# A minibinder for the strand edge and helix of a sigma-54 modulation protein

The binder covers an exposed β-strand and the neighbouring helix of the sigma-54 modulation protein from Nonlabens, a surface that mixes acidic and hydrophobic side chains. The structures and binding effects described here may be plausible, but all are computed and none is measured.

Target sequence: MIHFNYVHVPTNKKLEKFTTEKLQVLHEESKIRRIDITYKKMFDIKNRTREVAMIQVSLSNKNVFCEIESLNFKKSVSIAVDTLMNELVEEHNLLSA

Starting binder, 70 residues: SRERMLRQAMRQVREAAEEGILLRLKLIRRRADGSATQYIVEAYEDEDGEIYVELEESDYTPEEVAEMEQ

Backbone model:
């Protein structure tokens, strides 16, 4: 259901728990079959560390992917989940309430 | 609506930049027919310290998506 991947970053169970809790908001979207999360550490052009969260949500007949580069993984995850929620709600709800 | 979602994404990126966090947000929506739309929202700071946010939207046909994945 939820799969975690790490690129240049050691595994971190506290981060996985934080991410799983954030993803609960997406549970209202009952068509989700799989969520893939990748945590990646990168360096920008000034050699500063970027902590990237990549989240792919797989539904029956489509996929939505969001990637956020920021200073830390928790921030990146939070923004990615909010973005995905807004995207998924817009497709299912014709009226904004 | 797509316009509202994009405005919210741009606002999030701008607000983070004003707190000193320059974000790059990539959103890809892949549809059942294999087509895709990619949005990239990124904050930049100019020489004067002013923040501006750019949005790039790209649409790809199923054939284009298949070629890019190969």
């Amino acid at each position: 259901m939820i799969h975690f991947n790490y690129v240049h970053v050691p595994t971190n169970k506290k981060l996985e728990k934080f991410t799983t809790e954030k993803l609960q908001v997406l549970h209202e979207e009952s068509k989700i079959r799989r969520i893939d999360i990748t945590y990646k550490k990168m360096f920008d052009i000034k050699n500063r560390t970027r902590e990237v969260a990549m989240i792919q949500v797989s539904l029956s007949n489509k996929n939505v992917f969001c990637e956020i580069e920021s200073l830390n993984f928790k921030k990146s995850v939070s923004i990615a989940v909010d973005t995905l929620m807004n995207e998924l709600v817009e497709e299912h709800n014709l009226l904004s309430a | 609506s797509r316009e509202r979602m994009l405005r919210q994404a741009m606002r999030q990126v701008r607000e983070a930049a004003e707190e000193g966090i320059l974000l790059r947000l990539k959103l890809i929506r892949r549809r059942a027919d294999g087509s895709a739309t990619q949005y990239i929202v990124e904050a930049y700071e100019d020489e004067d310290g002013e923040i501006y946010v750019e949005l790039e939207e790209s649409d790809y046909t199923p054939e284009e998506v298949a070629e890019m994945e190969q």

The binder's first strand pairs with target N63 to E69, while its helix lies near the target helix bearing I79, T83 and N86. Every replacement is in the binder, and each mutant is made from, and compared with, the best design so far.

## The paired strands and the binder's sheet

What happens with I28L and R30H, where I28 rests against target F65 and both old residues make backbone hydrogen bonds to the target strand? The mutant is predicted to bind worse. L28 keeps its backbone bond but loses the side-chain contact with F65, and H30 only grazes target N63. Either loss could loosen the strand pairing.

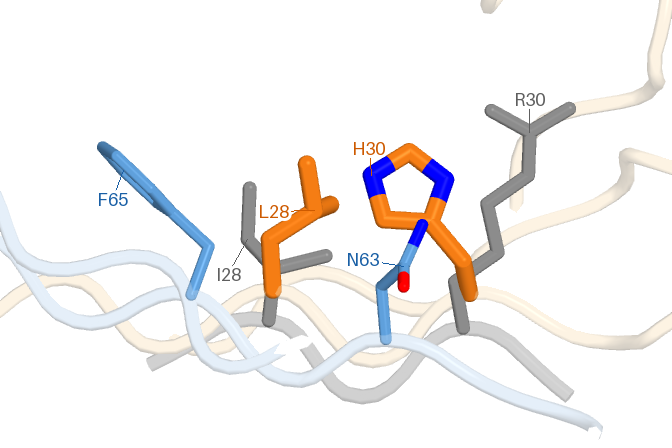
I28L and R30H beside target N63 and F65, with old side chains gray, new ones orange and target residues blue. Here and below, any dashes link polar atoms that lie close in one sampled model; the text follows the consensus of the predictions, so the two can differ.

Does D59N matter, given that D59, in the binder's third strand, has no lasting target contact? The ranking is about the same, and the starting design stays. N59 also makes no lasting contact, and a new salt bridge between binder R4 and target E90 brings no evident gain.

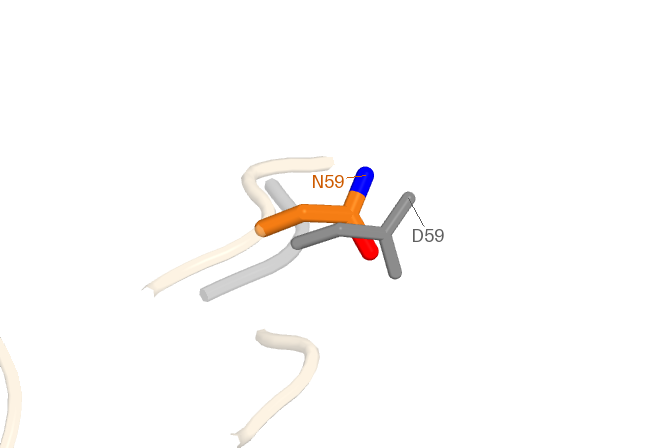
D59N, with no target residue close enough to draw.

How do L27Q and R29V fare, when L27 touches target T83 and R29 forms a salt bridge with target E87? This mutant ranks higher and is carried forward. Q27 hydrogen-bonds to the T83 backbone, V29 still touches E87, and both reach target V64. Binder M5 also meets E87. The added contacts, or valine's preference for strands, may outweigh the lost salt bridge.

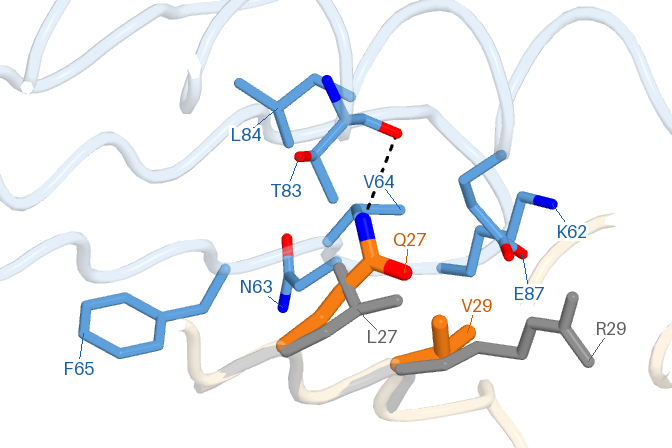
L27Q and R29V among target V64, T83 and E87.

Next, Q27 touches target V64 and T83, and R30 bonds to the backbone of target N63: what do Q27I and R30Y do? The result is expected to be a stronger binder and becomes the best design so far. I27 sits against T83, while Y30 keeps the backbone bond and adds side-chain contact with N63. Binder S1 gains backbone bonds to target N86 and V89, though V29 loses its contacts. Isoleucine and tyrosine both suit strands, but their contributions cannot be separated.

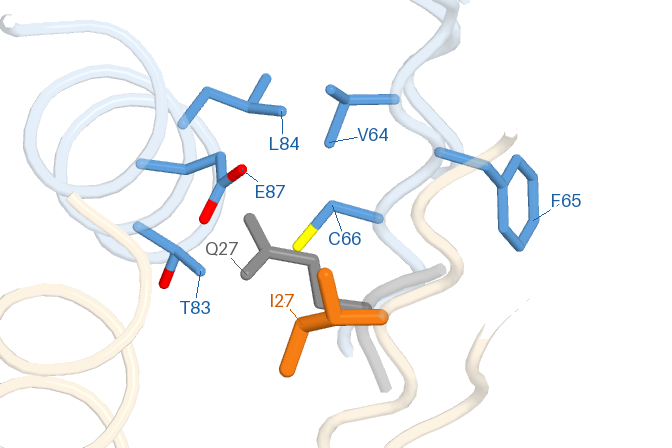
Q27I near target V64, T83 and E87.

What about R24S with Y30D, where R24 makes a salt bridge to target E69 and Y30 lies against target N63? The mutant ranks far lower. Both backbone bonds survive and D30 adds a hydrogen bond to N63, but serine cannot supply the salt bridge. Binder L23 and L25 also leave target I79. Removing a positive charge and adding a negative one probably suits this acidic target strand poorly.

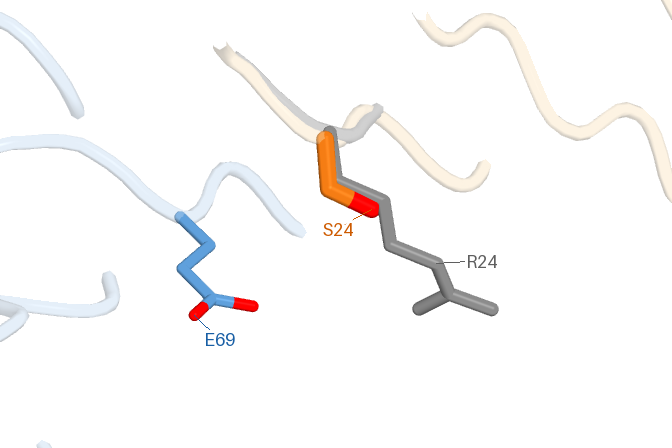
R24S opposite target E69.

## The binder's N-terminus and helix

Binder S1 makes backbone bonds to target N86 and V89 and a hydrogen bond to E91, so what follows from S1N? Binding is predicted to be worse. N1 trades those bonds for contact with target E87, including a hydrogen bond to its backbone. The smaller serine seems to fit better where the target helix ends.

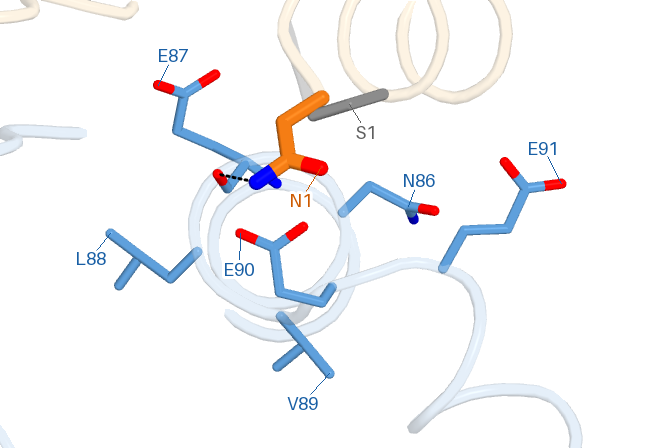
S1N beside target N86, E87, V89 and E91.

In the binder's helix, Q8 touches target N86 and V13 has no lasting target contact; how do Q8S and V13L compare? The pair ranks lower. S8 hydrogen-bonds to N86 and L13 stays clear of the target, but binder L22 loses its bond to target R50, and L23 and L25 lose target I79. The helix changes may shift the adjoining loop and strand.

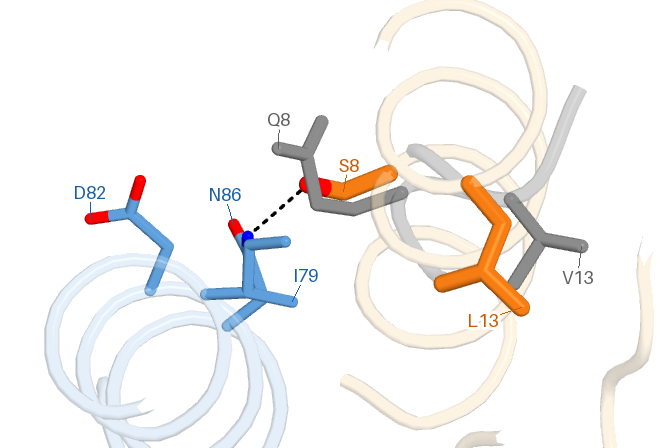
Q8S and V13L with target I79, D82 and N86.

## The loop before the first strand

What does L22P do to a loop position that makes a backbone hydrogen bond with target R50? The mutant is predicted to bind better and is kept. That bond disappears, but the proline ring nestles against target R48, R50 and L71. Proline restricts the backbone, so it may hold the loop in a shape suited to this patch.

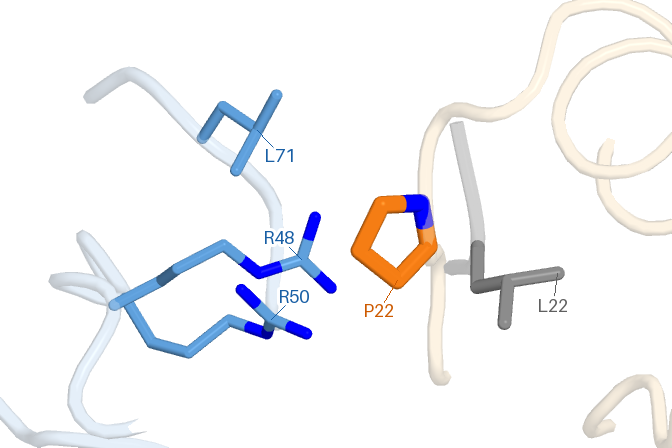
L22P with target R48, R50 and L71.

And I21P, next door, where the isoleucine leans on target L71? A weaker binder is expected. P21 loses L71 and only brushes target R48, while distant binder S1 lets go of target V89 and E91. Two consecutive prolines may constrain the loop in a way that shifts the whole binder.

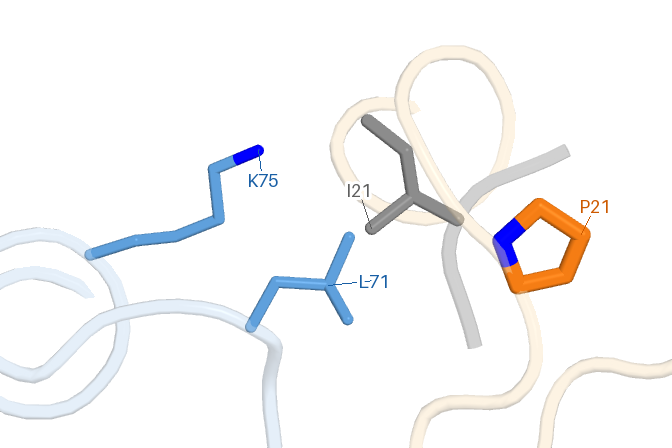
I21P near target L71 and K75.

## Across the helix and strand contacts

Binder M5 lies against target T83, N86 and E87, and R24 pairs with target E69: what comes of M5E and R24Y? Predicted binding is far worse. E5 retains only N86 and brings a negative charge near E87. Y24 touches target E67 and E69 but cannot form a salt bridge, and binder S1 loses its original hydrogen bonds. Repulsion and lost attraction may both contribute. Both mutants lacking R24 rank far lower, though each carries a second replacement.

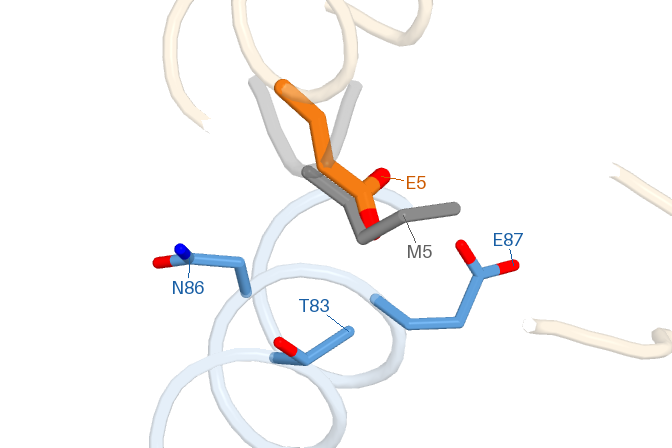
M5E facing target T83, N86 and E87.

How do R2E and R4L perform, given that R2 forms a salt bridge with target E87 near the like-charged K62, and R4 touches target L94 and hydrogen-bonds to N86? They rank lower. E2 now puts a negative charge beside E87, and L4 keeps L94 but loses N86. Easing any repulsion from K62 apparently does not compensate.

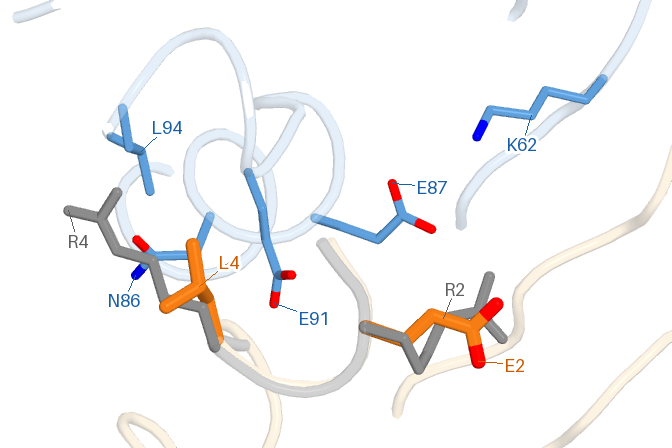
R4L and R2E with target K62, N86, E87 and L94.

Binder L23 contacts target I79, and I28 contacts target F65; what is the effect of L23V with I28Y? The mutant is expected to be a much weaker binder. Both new residues keep those partners, so the local contacts do not explain the size of the drop. Binder S1 does lose target V89 and E91, which may reflect a wider shift.

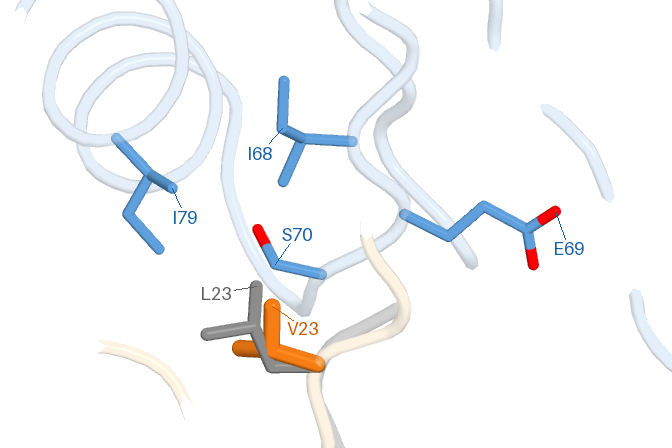
L23V near target I68, S70 and I79.

What of L25A and K26R, where L25 touches target I68 and K26 holds target E67 only through the backbone? This pair ranks higher and is carried forward. A25 makes just faint contact with E67 and I68, but R26 adds side-chain contact and a salt bridge with E67. Binder Q8 gains a hydrogen bond to target T83. Arginine's reach and broad charged tip offer a likely explanation, although the smaller alanine could also let the helices settle together.

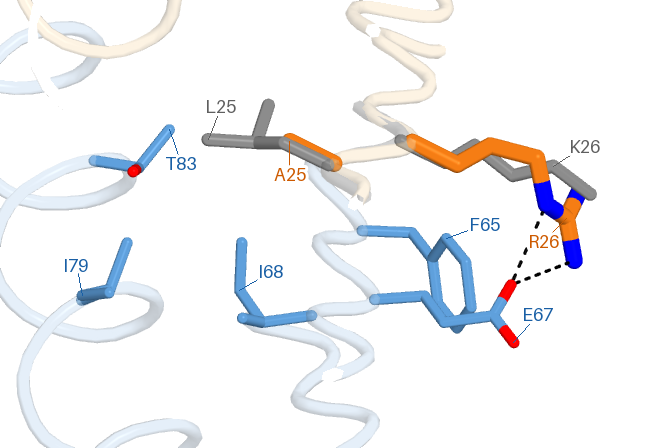
K26R and L25A near target E67, I68 and T83.

## The binder's helix and loops

Binder Q12 rests on target I79, while V13 has no lasting target contact; how do Q12G and V13L fare? The mutant is predicted to bind far worse. Both new residues merely skim I79, Q8 loses its bond to target T83, and P22 leaves target R50 and L71. Glycine removes a side chain and tends to destabilize helices, which may unsettle these contacts.

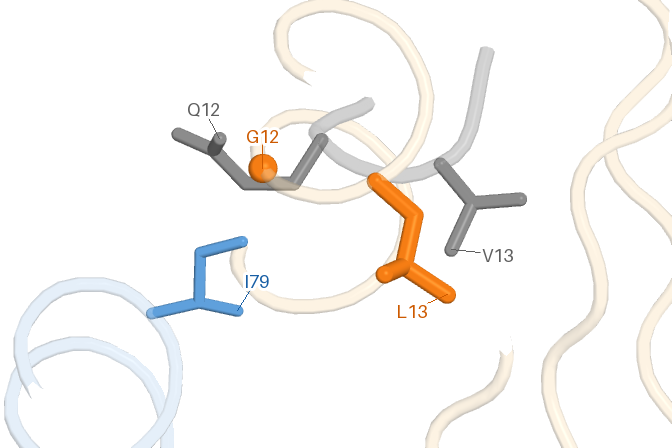
Q12G and V13L beside target I79.

What if Q12G, at the I79 contact, comes with S35T, at a second-strand position with no lasting target contact? This mutant ranks lower. Neither new residue holds on to the target, and binder Q8 loses target D82 and T83. A disturbed binder helix seems the likelier cause.

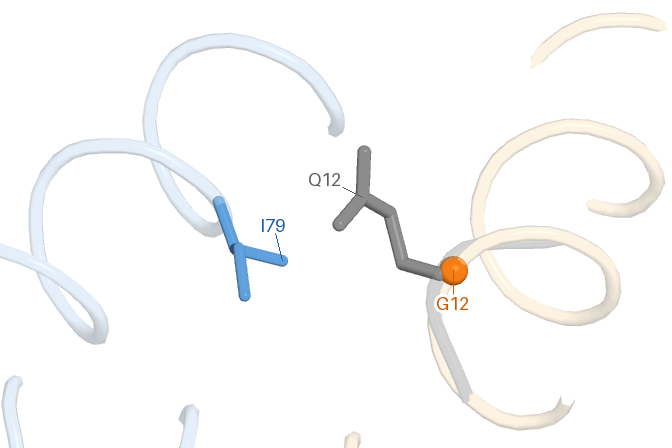
Q12G near target I79.

How does I21P do with R31E, when I21 touches target L71 and R31 only brushes target N61? The prediction is for worse binding. P21 keeps L71 this time, and E31 makes slight contact with target N61 and K62. However, P22 loses target R50 and L71, and L23 loses target I79, again suggesting a distorted loop.

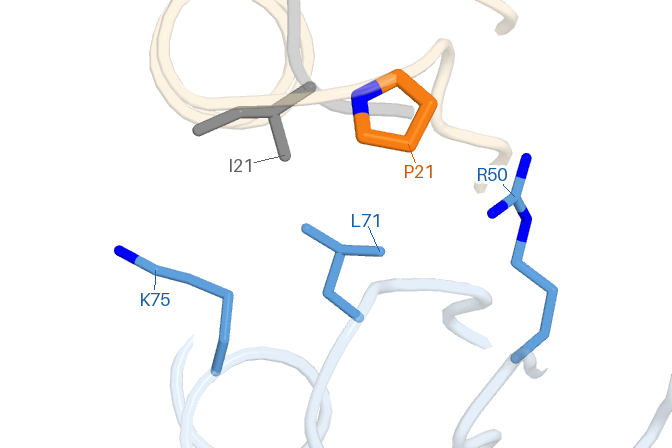
I21P with target R50, L71 and K75.

Q8 now touches target D82 and hydrogen-bonds to T83, and I21 still meets target L71, so what do Q8S and I21P do together? They rank far lower. S8 bonds to target N86 instead. P21 reaches target R48 and L71, but P22 loses R50 and L71. The helix and loop disturbances may add up.

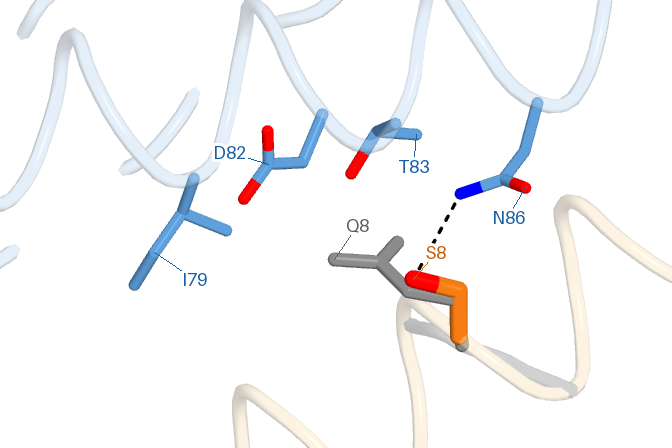
Q8S among target I79, D82, T83 and N86.

What does Q12G do alone, replacing the glutamine that rests on target I79? It is expected to give a weaker binder. G12 has no lasting target contact, and a new contact between binder L23 and target I68 does not make up for it. The lost side chain or a more flexible helix could be responsible. By comparison, S35T seems to have added little, whereas V13L probably deepened the drop.

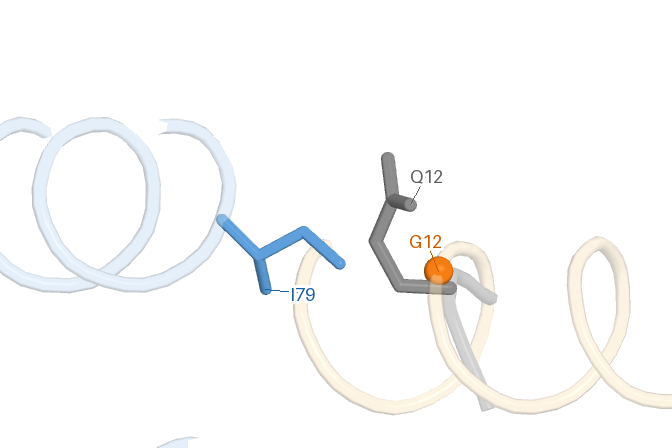
Q12G facing target I79.

## What this target wants from a binder

The best design overall carries L22P, L25A, K26R, L27I, R29V and R30Y. It ranks far higher than the start, and its interface is predicted with confidence.

Its sequence: SRERMLRQAMRQVREAAEEGIPLRARIIVYRADGSATQYIVEAYEDEDGEIYVELEESDYTPEEVAEMEQ

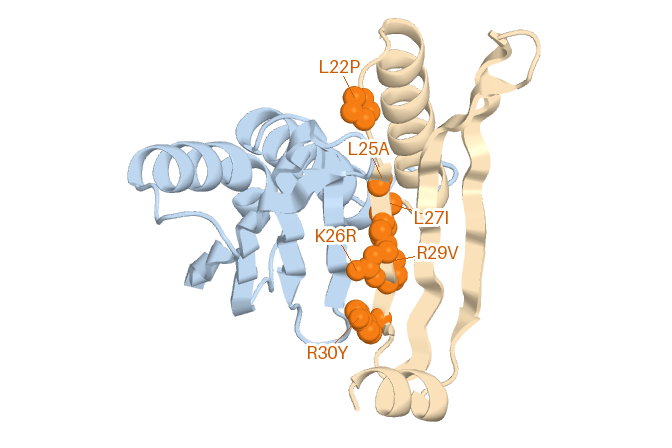
The final complex, with the target pale blue, the binder pale orange and side chains that differ from the start as orange spheres.

The predictions favor a strand whose positions 24, 26, 28 and 30 pair with the backbone of target E69, E67, F65 and N63. Arginines at 24 and 26 complement the glutamates, isoleucine at 28 covers F65, and tyrosine at 30 lies against N63. On the strand's other face, isoleucine at 27 meets target T83. Most of these preferences come from paired replacements, so individual credit is uncertain.

In the binder's loop, the predictions favor I21 and a single proline at 22 against target L71 and R50, with L23 on target I79. Along the target helix and its end, they favor a small serine at 1, arginines at 2 and 4, methionine at 5, and glutamines at 8 and 12, long enough to reach target D82, T83 and I79.

They weigh against acidic side chains near target E87, removing the positive charge opposite target E69, glycine at binder position 12, leucine at 13 and a second loop proline at 21.